# Reading a nanobody interface with a PilZ domain protein

The starting design was a 113-residue nanobody (VHH) that sat with its CDR2 against a PilZ domain-containing protein from Paenibacillus.

Target sequence: MSVNNKRSFFRVEFQHPLCAELKIIDYEVIDPESKIVKAALVNLSAGGARFYTASPLPEEDHLLVELKFTAMGKEYKPVGTIARSILPEEGHYEYSAQFSLDETDTAALTGMLNQMSVKLRKTPVLTGCSFCTDEDLIGFKPL

Starting nanobody: QVQLVESGGGLVQPGRSLRLSCAASGYTIKNANVAWYRQAPGKQRELVASIIFRQYTVYADSVKGRFTISRDNGKNTVYLQMNSLKPEDTAVYYCNVGNDKYWGQGTQVTVSS

The two are predicted to dock like this:
Amino acid sequence: MSVNNKRSFFRVEFQHPLCAELKIIDYEVIDPESKIVKAALVNLSAGGARFYTASPLPEEDHLLVELKFTAMGKEYKPVGTIARSILPEEGHYEYSAQFSLDETDTAALTGMLNQMSVKLRKTPVLTGCSFCTDEDLIGFKPL
Amino acid sequence: QVQLVESGGGLVQPGRSLRLSCAASGYTIKNANVAWYRQAPGKQRELVASIIFRQYTVYADSVKGRFTISRDNGKNTVYLQMNSLKPEDTAVYYCNVGNDKYWGQGTQVTVSS
Repeated sequence: MSVNNKRSFFRVEFQHPLCAELKIIDYEVIDPESKIVKAALVNLSAGGARFYTASPLPEEDHLLVELKFTAMGKEYKPVGTIARSILPEEGHYEYSAQFSLDETDTAALTGMLNQMSVKLRKTPVLTGCSFCTDEDLIGFKPL
Repeated sequence: QVQLVESGGGLVQPGRSLRLSCAASGYTIKNANVAWYRQAPGKQRELVASIIFRQYTVYADSVKGRFTISRDNGKNTVYLQMNSLKPEDTAVYYCNVGNDKYWGQGTQVTVSS
């Protein structure tokens, strides 16, 4: 398990958010579908992500989550902990997750993000990536 | 008490422009989802434009490239710049803040020769 060594990771800021499925791992829930939350990623690195949800996440220290998304034709499922709730308000919950990746997965994700960033200079969305559709974005409504 | 006041509507010839304003009081729009909807007679209300998660804009296909939603957080006001207006744009335009939570009373836009 990688130790945080204060290295800054290459980070991509999305002009159009990347949609992900957030799965709460270490929250004992009998109904597995009730612990899957839609997330709109606004930035991403091998060290973590910043994202929005329409509903609040459980208020637990070190809540363990998996973020599943597709980028450049490949599915990624980094696991991490919720580091902080940033500016929460009704209907607009903002979080950051800090990933715990080994060196192989860190290199793979960083390499993918470098390639992705080059292509994103030409267009805000790419095929083979789970960028939010307009319908996804409109669907980020509170209950 | 929350109030949304739309202004800027009117009668205009096709091809011209209008700018709608929605001034909010009693509610800070800085971090809210904001939107413009419209309703033509006999039709259902439809989304025209929205700003979601502070920065992501969504437009109906019928207005893409012609309309621009924006906001001024210092004035707590949402705008809709409507260029190249067509008769099909004739409707009452409603400001919406907070994901259907607060609505203005509407402003009429009529595009006619």

All structures and outcomes here were computed, by predicting each complex and assessing its interface, and none was measured. Residues are numbered sequentially along each chain.

In the binder's CDR2, Phe53 nestled among target Ala40, Tyr52, His92 and Phe140, while Tyr56 lay along target Gln15, His16, Pro17 and Val42. Binder Ile52, Val58 and framework Leu47 covered a target helix bearing Leu137 and Ile138. Around this core, binder Arg54, Lys64, Asp100 and Lys101 formed salt bridges with target Glu94, Asp134, Lys141 and Glu90, respectively.

Each mutant was built on the best nanobody so far, called the template, and compared with it.

## The rim of the interface

Y59V, in CDR2, was predicted to be binding-neutral. Tyrosine and valine alike only grazed target Asp134, so the aromatic ring probably contributed little. The starting design remained the template.

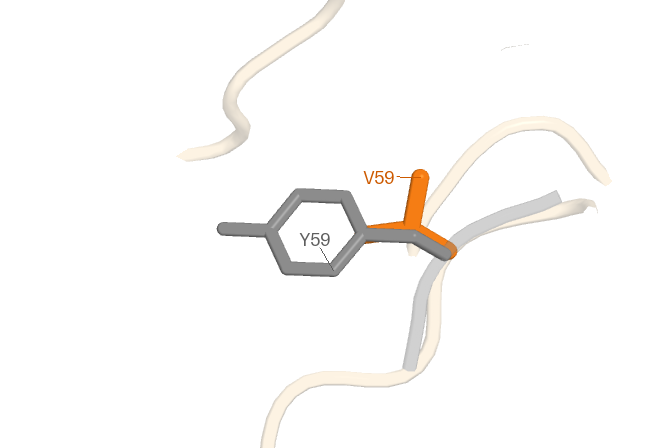
Y59V, with the old side chain gray and the new one orange; target residues are blue in close-ups, but none is near enough to appear here. Dashes in these pictures mark polar contacts in a single prediction; the text goes by what most predictions agree on, which may be fewer bonds.

N31Y with N33L, both in CDR1, appeared inconsequential for predicted binding. Binder Asn31 had rested against target Glu89 and made a backbone hydrogen bond to target His92, while binder Asn33 had hardly reached the target. In a shifted pose, both new residues bonded backbone to backbone with target Glu90, and the leucine leaned on target His92 and Lys141. Other contacts formed nearby, but binder Val58 left target Asp134. Gains and losses may have cancelled, and neither substitution was kept.

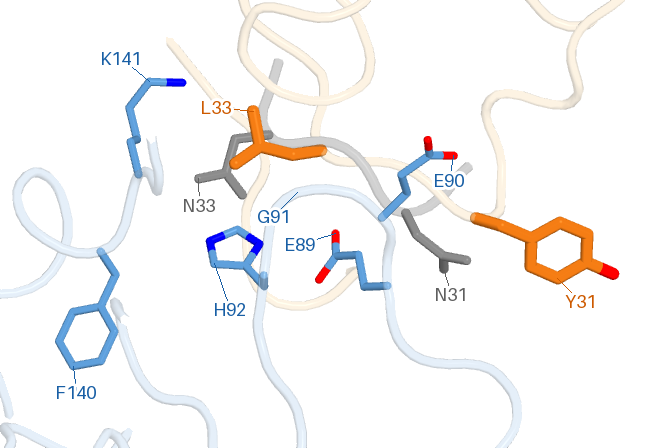
N31Y and N33L beside target Glu89, Glu90, His92 and Lys141.

## The tip of CDR2

The mutant combining F53T with D100Q in CDR3 was set against the template, and its predicted binding was far inferior. It could not be placed reliably on the target. Threonine offers much less nonpolar surface than phenylalanine, and glutamine lacks the charge that had paired with target Lys141, so either could have been responsible.

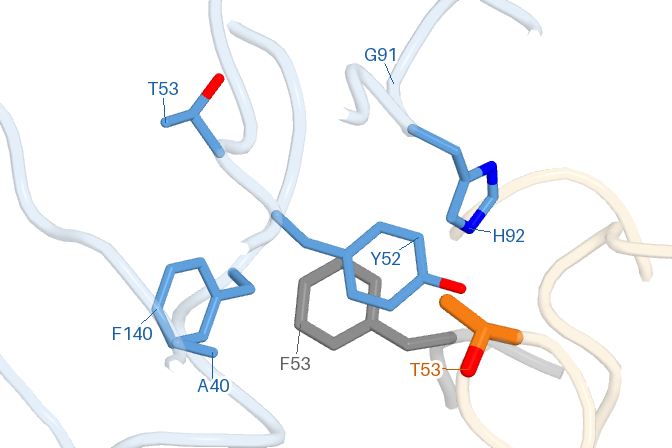
F53T laid onto the template's pose, among target Ala40, Tyr52, His92 and Phe140.

With N31R and F53Y, interaction with the target was predicted to be strongly disfavoured. No dependable arrangement emerged. Arginine might seem a natural partner for nearby target Glu89, but tyrosine adds a hydroxyl that the largely nonpolar site around binder Phe53 may not accommodate. Their effects could not be separated.

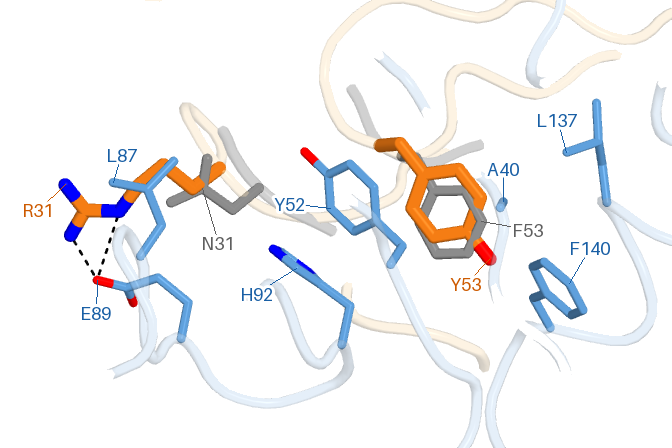
N31R and F53Y with target Ala40, Tyr52, Glu89, His92 and Phe140.

R54P was a large loss for predicted binding. It removed the arginine that had paired with target Glu94, and the binder's position became uncertain. Proline also restricts the backbone and has no amide hydrogen, so it may have distorted the turn presenting binder Phe53. The template stayed unchanged.

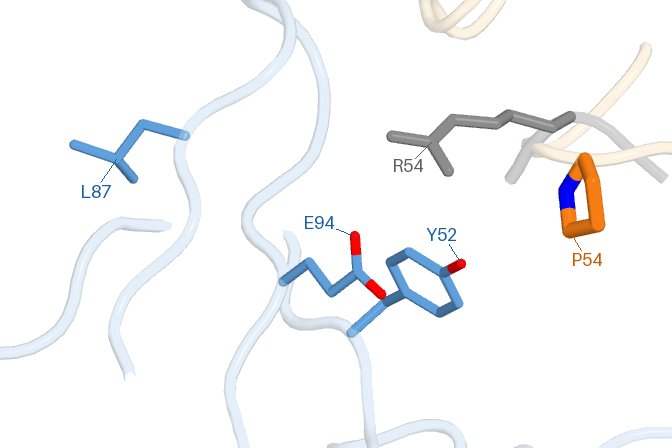
R54P near target Tyr52, Leu87 and Glu94.

## Around target Lys141 and Glu90

S50D in CDR2, together with D100N, appeared beneficial to predicted binding. Binder Ser50 had made no lasting contact, whereas Asp50 formed a salt bridge with target Lys141. Binder Asn100 gave up the aspartate's bridge to that same lysine and only brushed target Pro142 and Leu143. In effect the negative charge moved from CDR3 to CDR2, perhaps a better place from which to hold the lysine. Binder Ile52 also gained contact with it, and binder Asn99 hydrogen-bonded to the backbone of target Glu90. This mutant became the template.

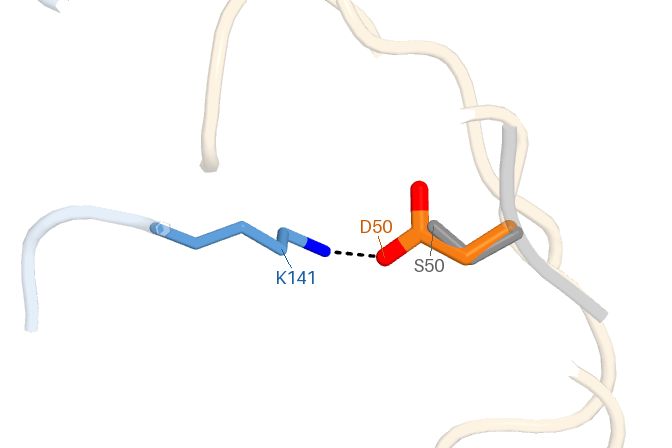
S50D beside target Lys141.

Set against that template, the mutant carrying T57P in CDR2 and G98R in CDR3 showed superior predicted binding. Binder position 57 had no consistent target contact before or after. Binder Gly98 had scarcely reached target Glu90, but arginine lay against it, bringing a positive charge to an acidic loop. Hydrogen bonds from binder Tyr27 and Asn99 to that glutamate were lost. The arginine was the visible addition, though proline might have helped by stiffening CDR2. Both were carried forward.

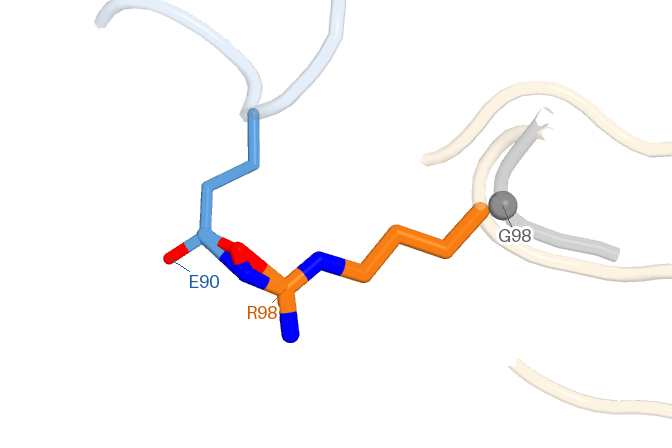
G98R beside target Glu90.

Under R54E with N99T, the modelled interaction was heavily disfavoured. In the template, binder Arg54 now hydrogen-bonded to target His92, and binder Asn99 bonded to target Lys141 while touching Pro142. The mutant gave no trustworthy complex. Glutamate may have been repelled by target Glu94, or threonine may have been unable to reach the lysine.

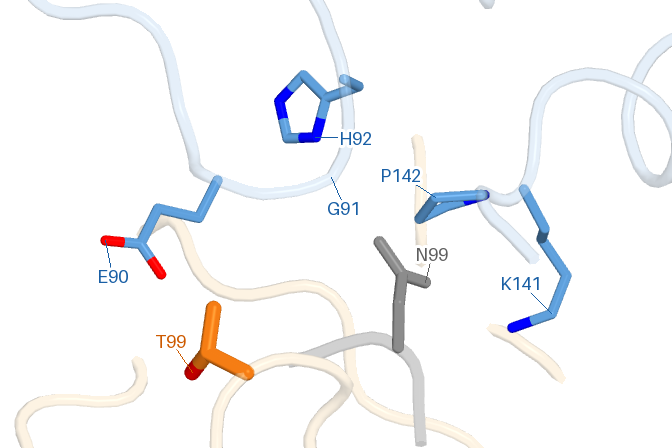
N99T laid onto the template's pose, near target Glu90, His92, Lys141 and Pro142.

R98G with N100D was a major loss for computed binding. Binder Arg98 had lain against target Glu90, while binder Asn100 had no regular partner, and the mutant's placement was unresolved. Both substitutions restored starting residues, so context apparently mattered. Removing a positive charge and adding a negative one may have been costly with binder Asp50 already present and acidic target residues nearby. The template was retained.

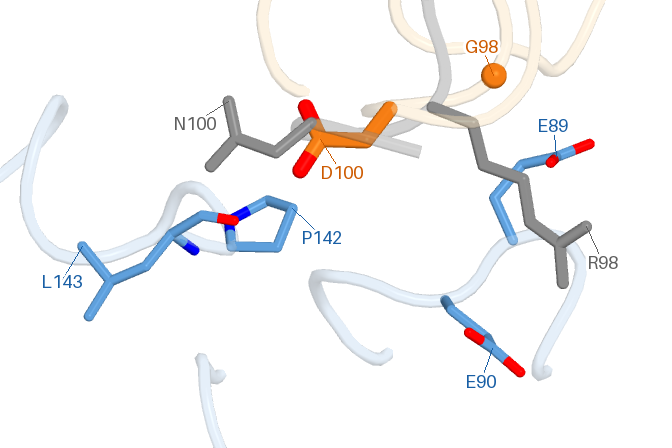
R98G and N100D with target Glu89, Glu90, Pro142 and Leu143.

## Target His92 and the adjoining hydrophobic surface

F53I appeared severely detrimental to predicted binding. The ring that had contacted target Ala40, Tyr52, His92 and Phe140 was gone, and no convincing pose remained. Because this substitution stood alone and isoleucine is also hydrophobic, the site probably needed the flat shape and reach of phenylalanine.

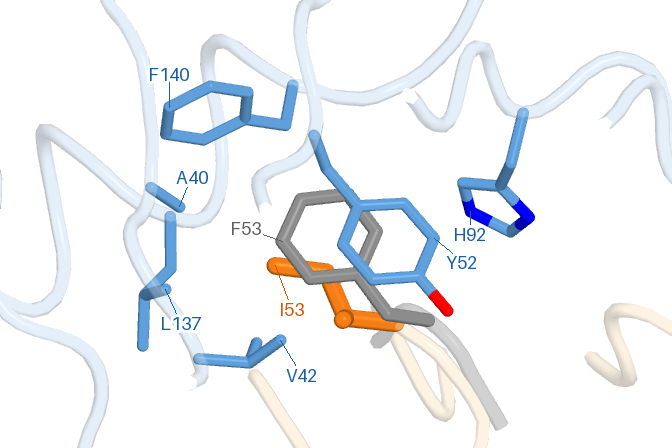
F53I among target Ala40, Tyr52, His92 and Phe140.

When the N33D and R54G mutant was compared with the template, its predicted binding was superior. Binder Asn33 had only skimmed target His92, but Asp33 hydrogen-bonded to it, taking over from binder Arg54, whose replacement made no stable contact. A carboxylate is a good acceptor for a histidine ring's hydrogen. Binder Tyr27 also regained its bond to target Glu90, and binder Arg98 bonded to the backbone of target Glu89. The arginine at position 54 was thus dispensable in this setting, and both substitutions entered the template.

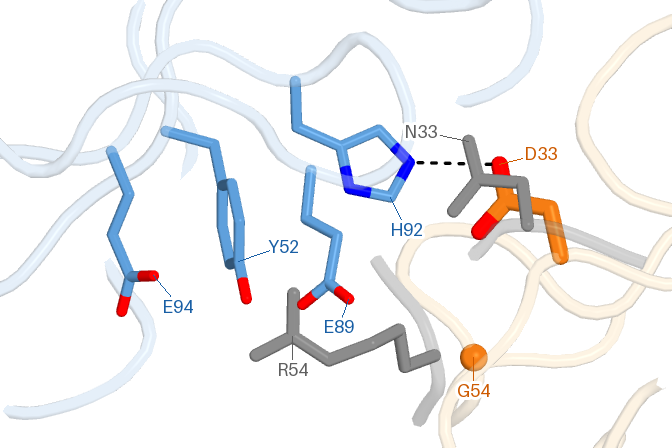
N33D and R54G with target Tyr52, Glu89, His92 and Glu94.

With I52G and V58I, both in CDR2, binding was expected to be strongly disfavoured. Binder Ile52 had spanned target Leu137 and Lys141, whereas glycine offered only a backbone hydrogen bond to target Tyr52. Binder Ile58 kept target Leu137 and Ile138 but lost Asp134. The pose moved, and despite some new contacts, binder Phe53 left target His92 and binder Tyr56 left target Val42. Removing the side chain at position 52 may have unsettled the core, although V58I could have contributed.

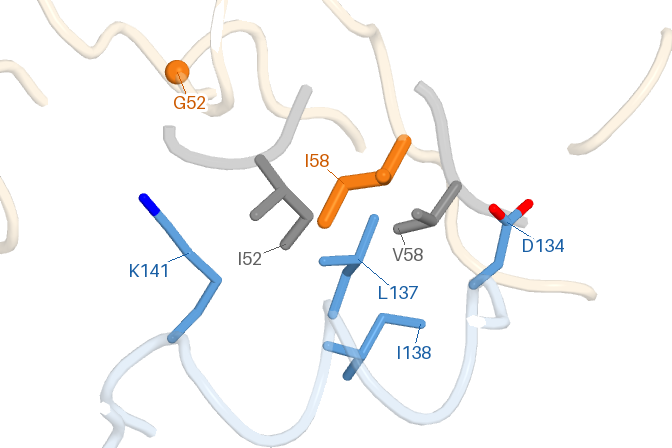
I52G and V58I facing target Asp134, Leu137, Ile138 and Lys141.

F53L with V58Y was a large predicted loss for binding. The complex was too uncertain to yield contacts. Leucine may have fitted the phenylalanine's site poorly, and tyrosine may have been too bulky where valine had met the target helix.

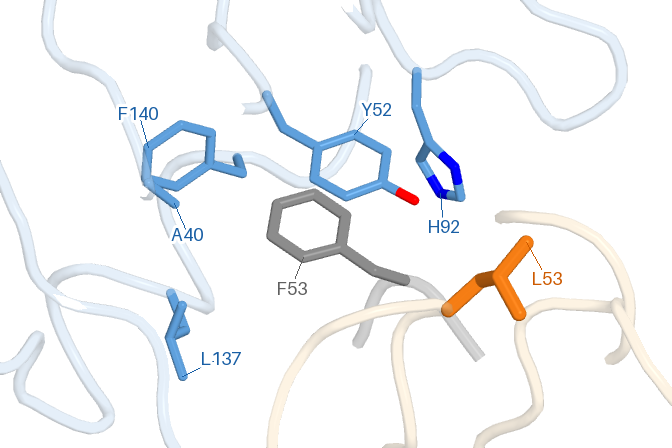
F53L laid onto the template's pose, among target Ala40, Tyr52, His92 and Phe140.

D33Y appeared highly detrimental to modelled binding. It removed the carboxylate that bonded to target His92, and the binder found no well-defined position. Since asparagine and leucine had been tolerated here in earlier designs, the ring's bulk may have mattered, or the bond may have grown more important once binder Arg54 was gone. The template kept Asp33.

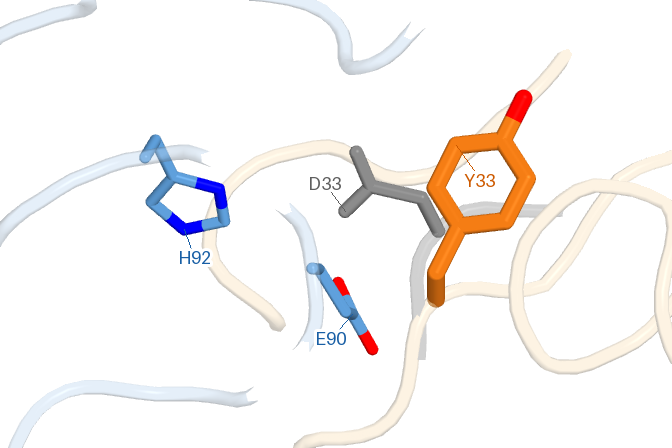
D33Y beside target Glu90 and His92.

## The flanks of CDR2

The mutant bearing V58Y and N100Y was far inferior to the template in predicted binding. Binder Tyr58 still met target Asp134 and Ile138 but lost the valine's contact with Leu137. Binder Tyr100 hydrogen-bonded to the backbone of target Pro142, which asparagine had merely grazed. Binder Leu47 replaced Ile52 against target Lys141, and binder Arg98 lost its bond to target Glu89. Poorer packing along the helix plausibly outweighed the new bond, though V58Y was never tested alone.

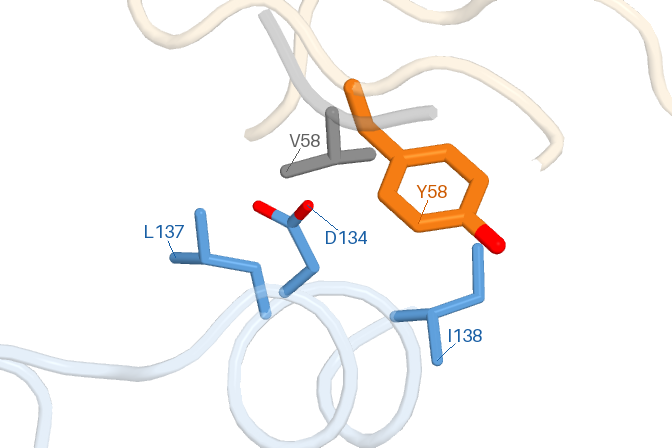
V58Y against target Asp134, Leu137 and Ile138.

Under Y56S, interaction with the target was computed to be greatly disfavoured. The tyrosine had covered target Gln15, His16, Pro17 and Val42, and without it no reliable complex was obtained. Aromatic rings stack well against proline, and small, polar serine probably could not replace that broad surface.

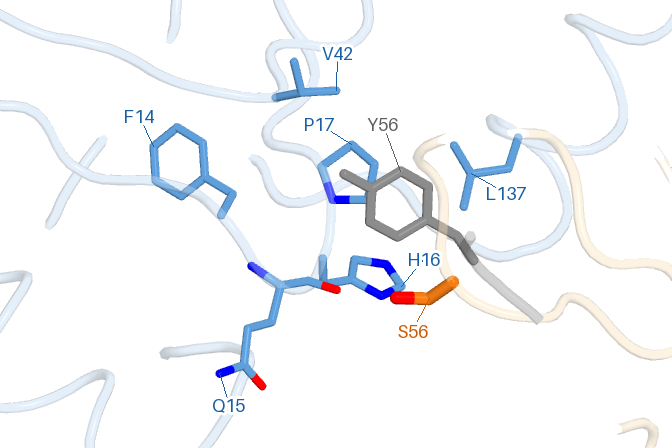
Y56S laid onto the template's pose, near target Gln15, His16, Pro17 and Val42.

A32V in CDR1, combined with I52W, was a heavy loss for predicted binding. Binder Ala32 had touched target Glu90, and binder Ile52 had fitted against target Leu137 and Lys141. Both replacements were larger, so crowding was plausible, but the model was too doubtful to show it. The template again stood.

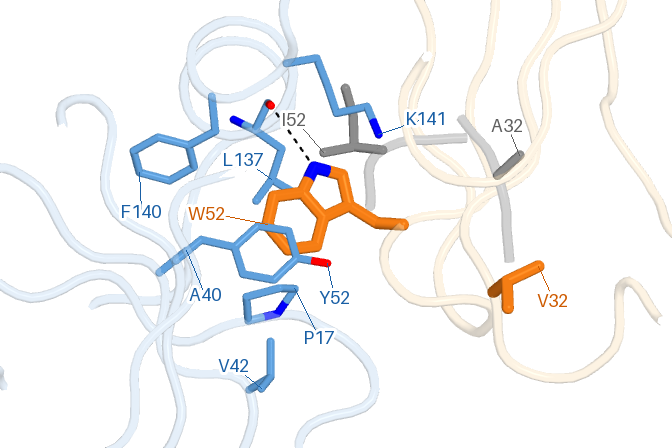
A32V and I52W with target Val42, Tyr52, Leu137, Phe140 and Lys141.

Y59K appeared beneficial to predicted binding. Old and new residues both made a backbone hydrogen bond to target Asp134. Elsewhere, binder Leu47 gained contact with target Lys141 and binder Asn99 bonded to target His92, while binder Lys64 lost its salt bridge to target Asp134. The local contacts did not explain the gain. A positive charge near the acidic helix may have offered something that valine had not. The substitution was kept.

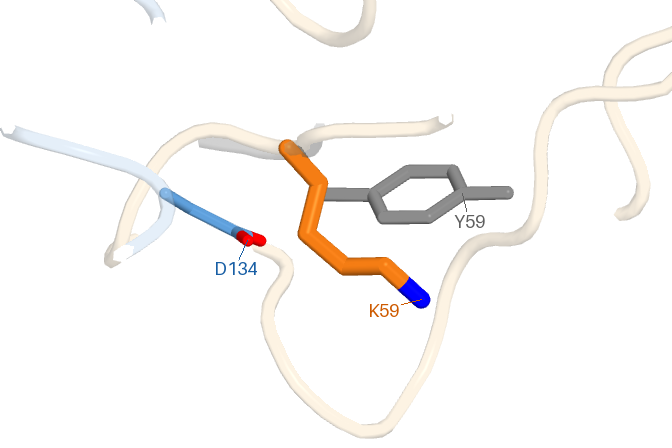
Y59K beside target Asp134.

## The whole interface

The Y59K mutant was the best design overall, with a confidently modelled interface and predicted binding far better than at the start. It carried N33D, S50D, R54G, T57P, Y59K, G98R and D100N.

Final nanobody: QVQLVESGGGLVQPGRSLRLSCAASGYTIKNADVAWYRQAPGKQRELVADIIFGQYPVKADSVKGRFTISRDNGKNTVYLQMNSLKPEDTAVYYCNVRNNKYWGQGTQVTVSS

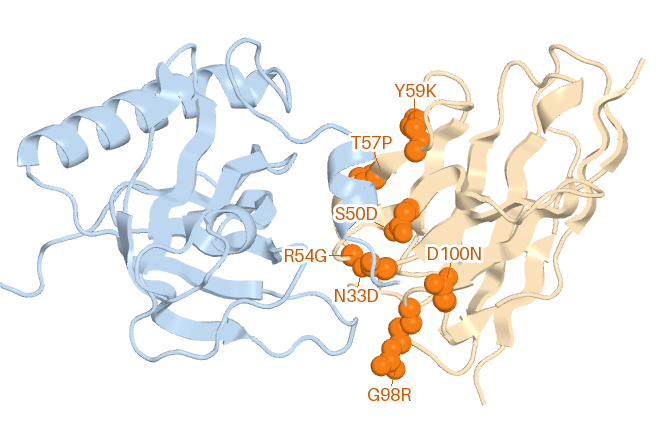
The final complex, with the target pale blue, the binder pale orange and side chains that differ from the start as orange spheres.

The predictions favoured keeping the binder's hydrophobic core: Phe53 in the site lined by target Ala40, Tyr52, His92 and Phe140, a broad ring at position 56 over target Pro17, and compact aliphatic residues, Ile52 and Val58, against the target helix. Single substitutions supported binder positions 53 and 56, whereas the evidence for 52 and 58 came from pairs.

Around that core, they favoured complementary polar groups: binder Asp50 for target Lys141, binder Asp33 for target His92, and binder Arg98 for target Glu89 and Glu90, although each arrived with a second substitution. They also favoured lysine at binder position 59, and binder Asn99 remained a hydrogen-bonding partner for target Glu90, His92 and Lys141.

They argued against replacing binder Phe53, shrinking Tyr56, or placing proline at 54 or tyrosine at 33. Less directly, they discouraged large size changes at binder positions 52 and 58, and extra negative charge at 54 or 100 once Asp50 was in place.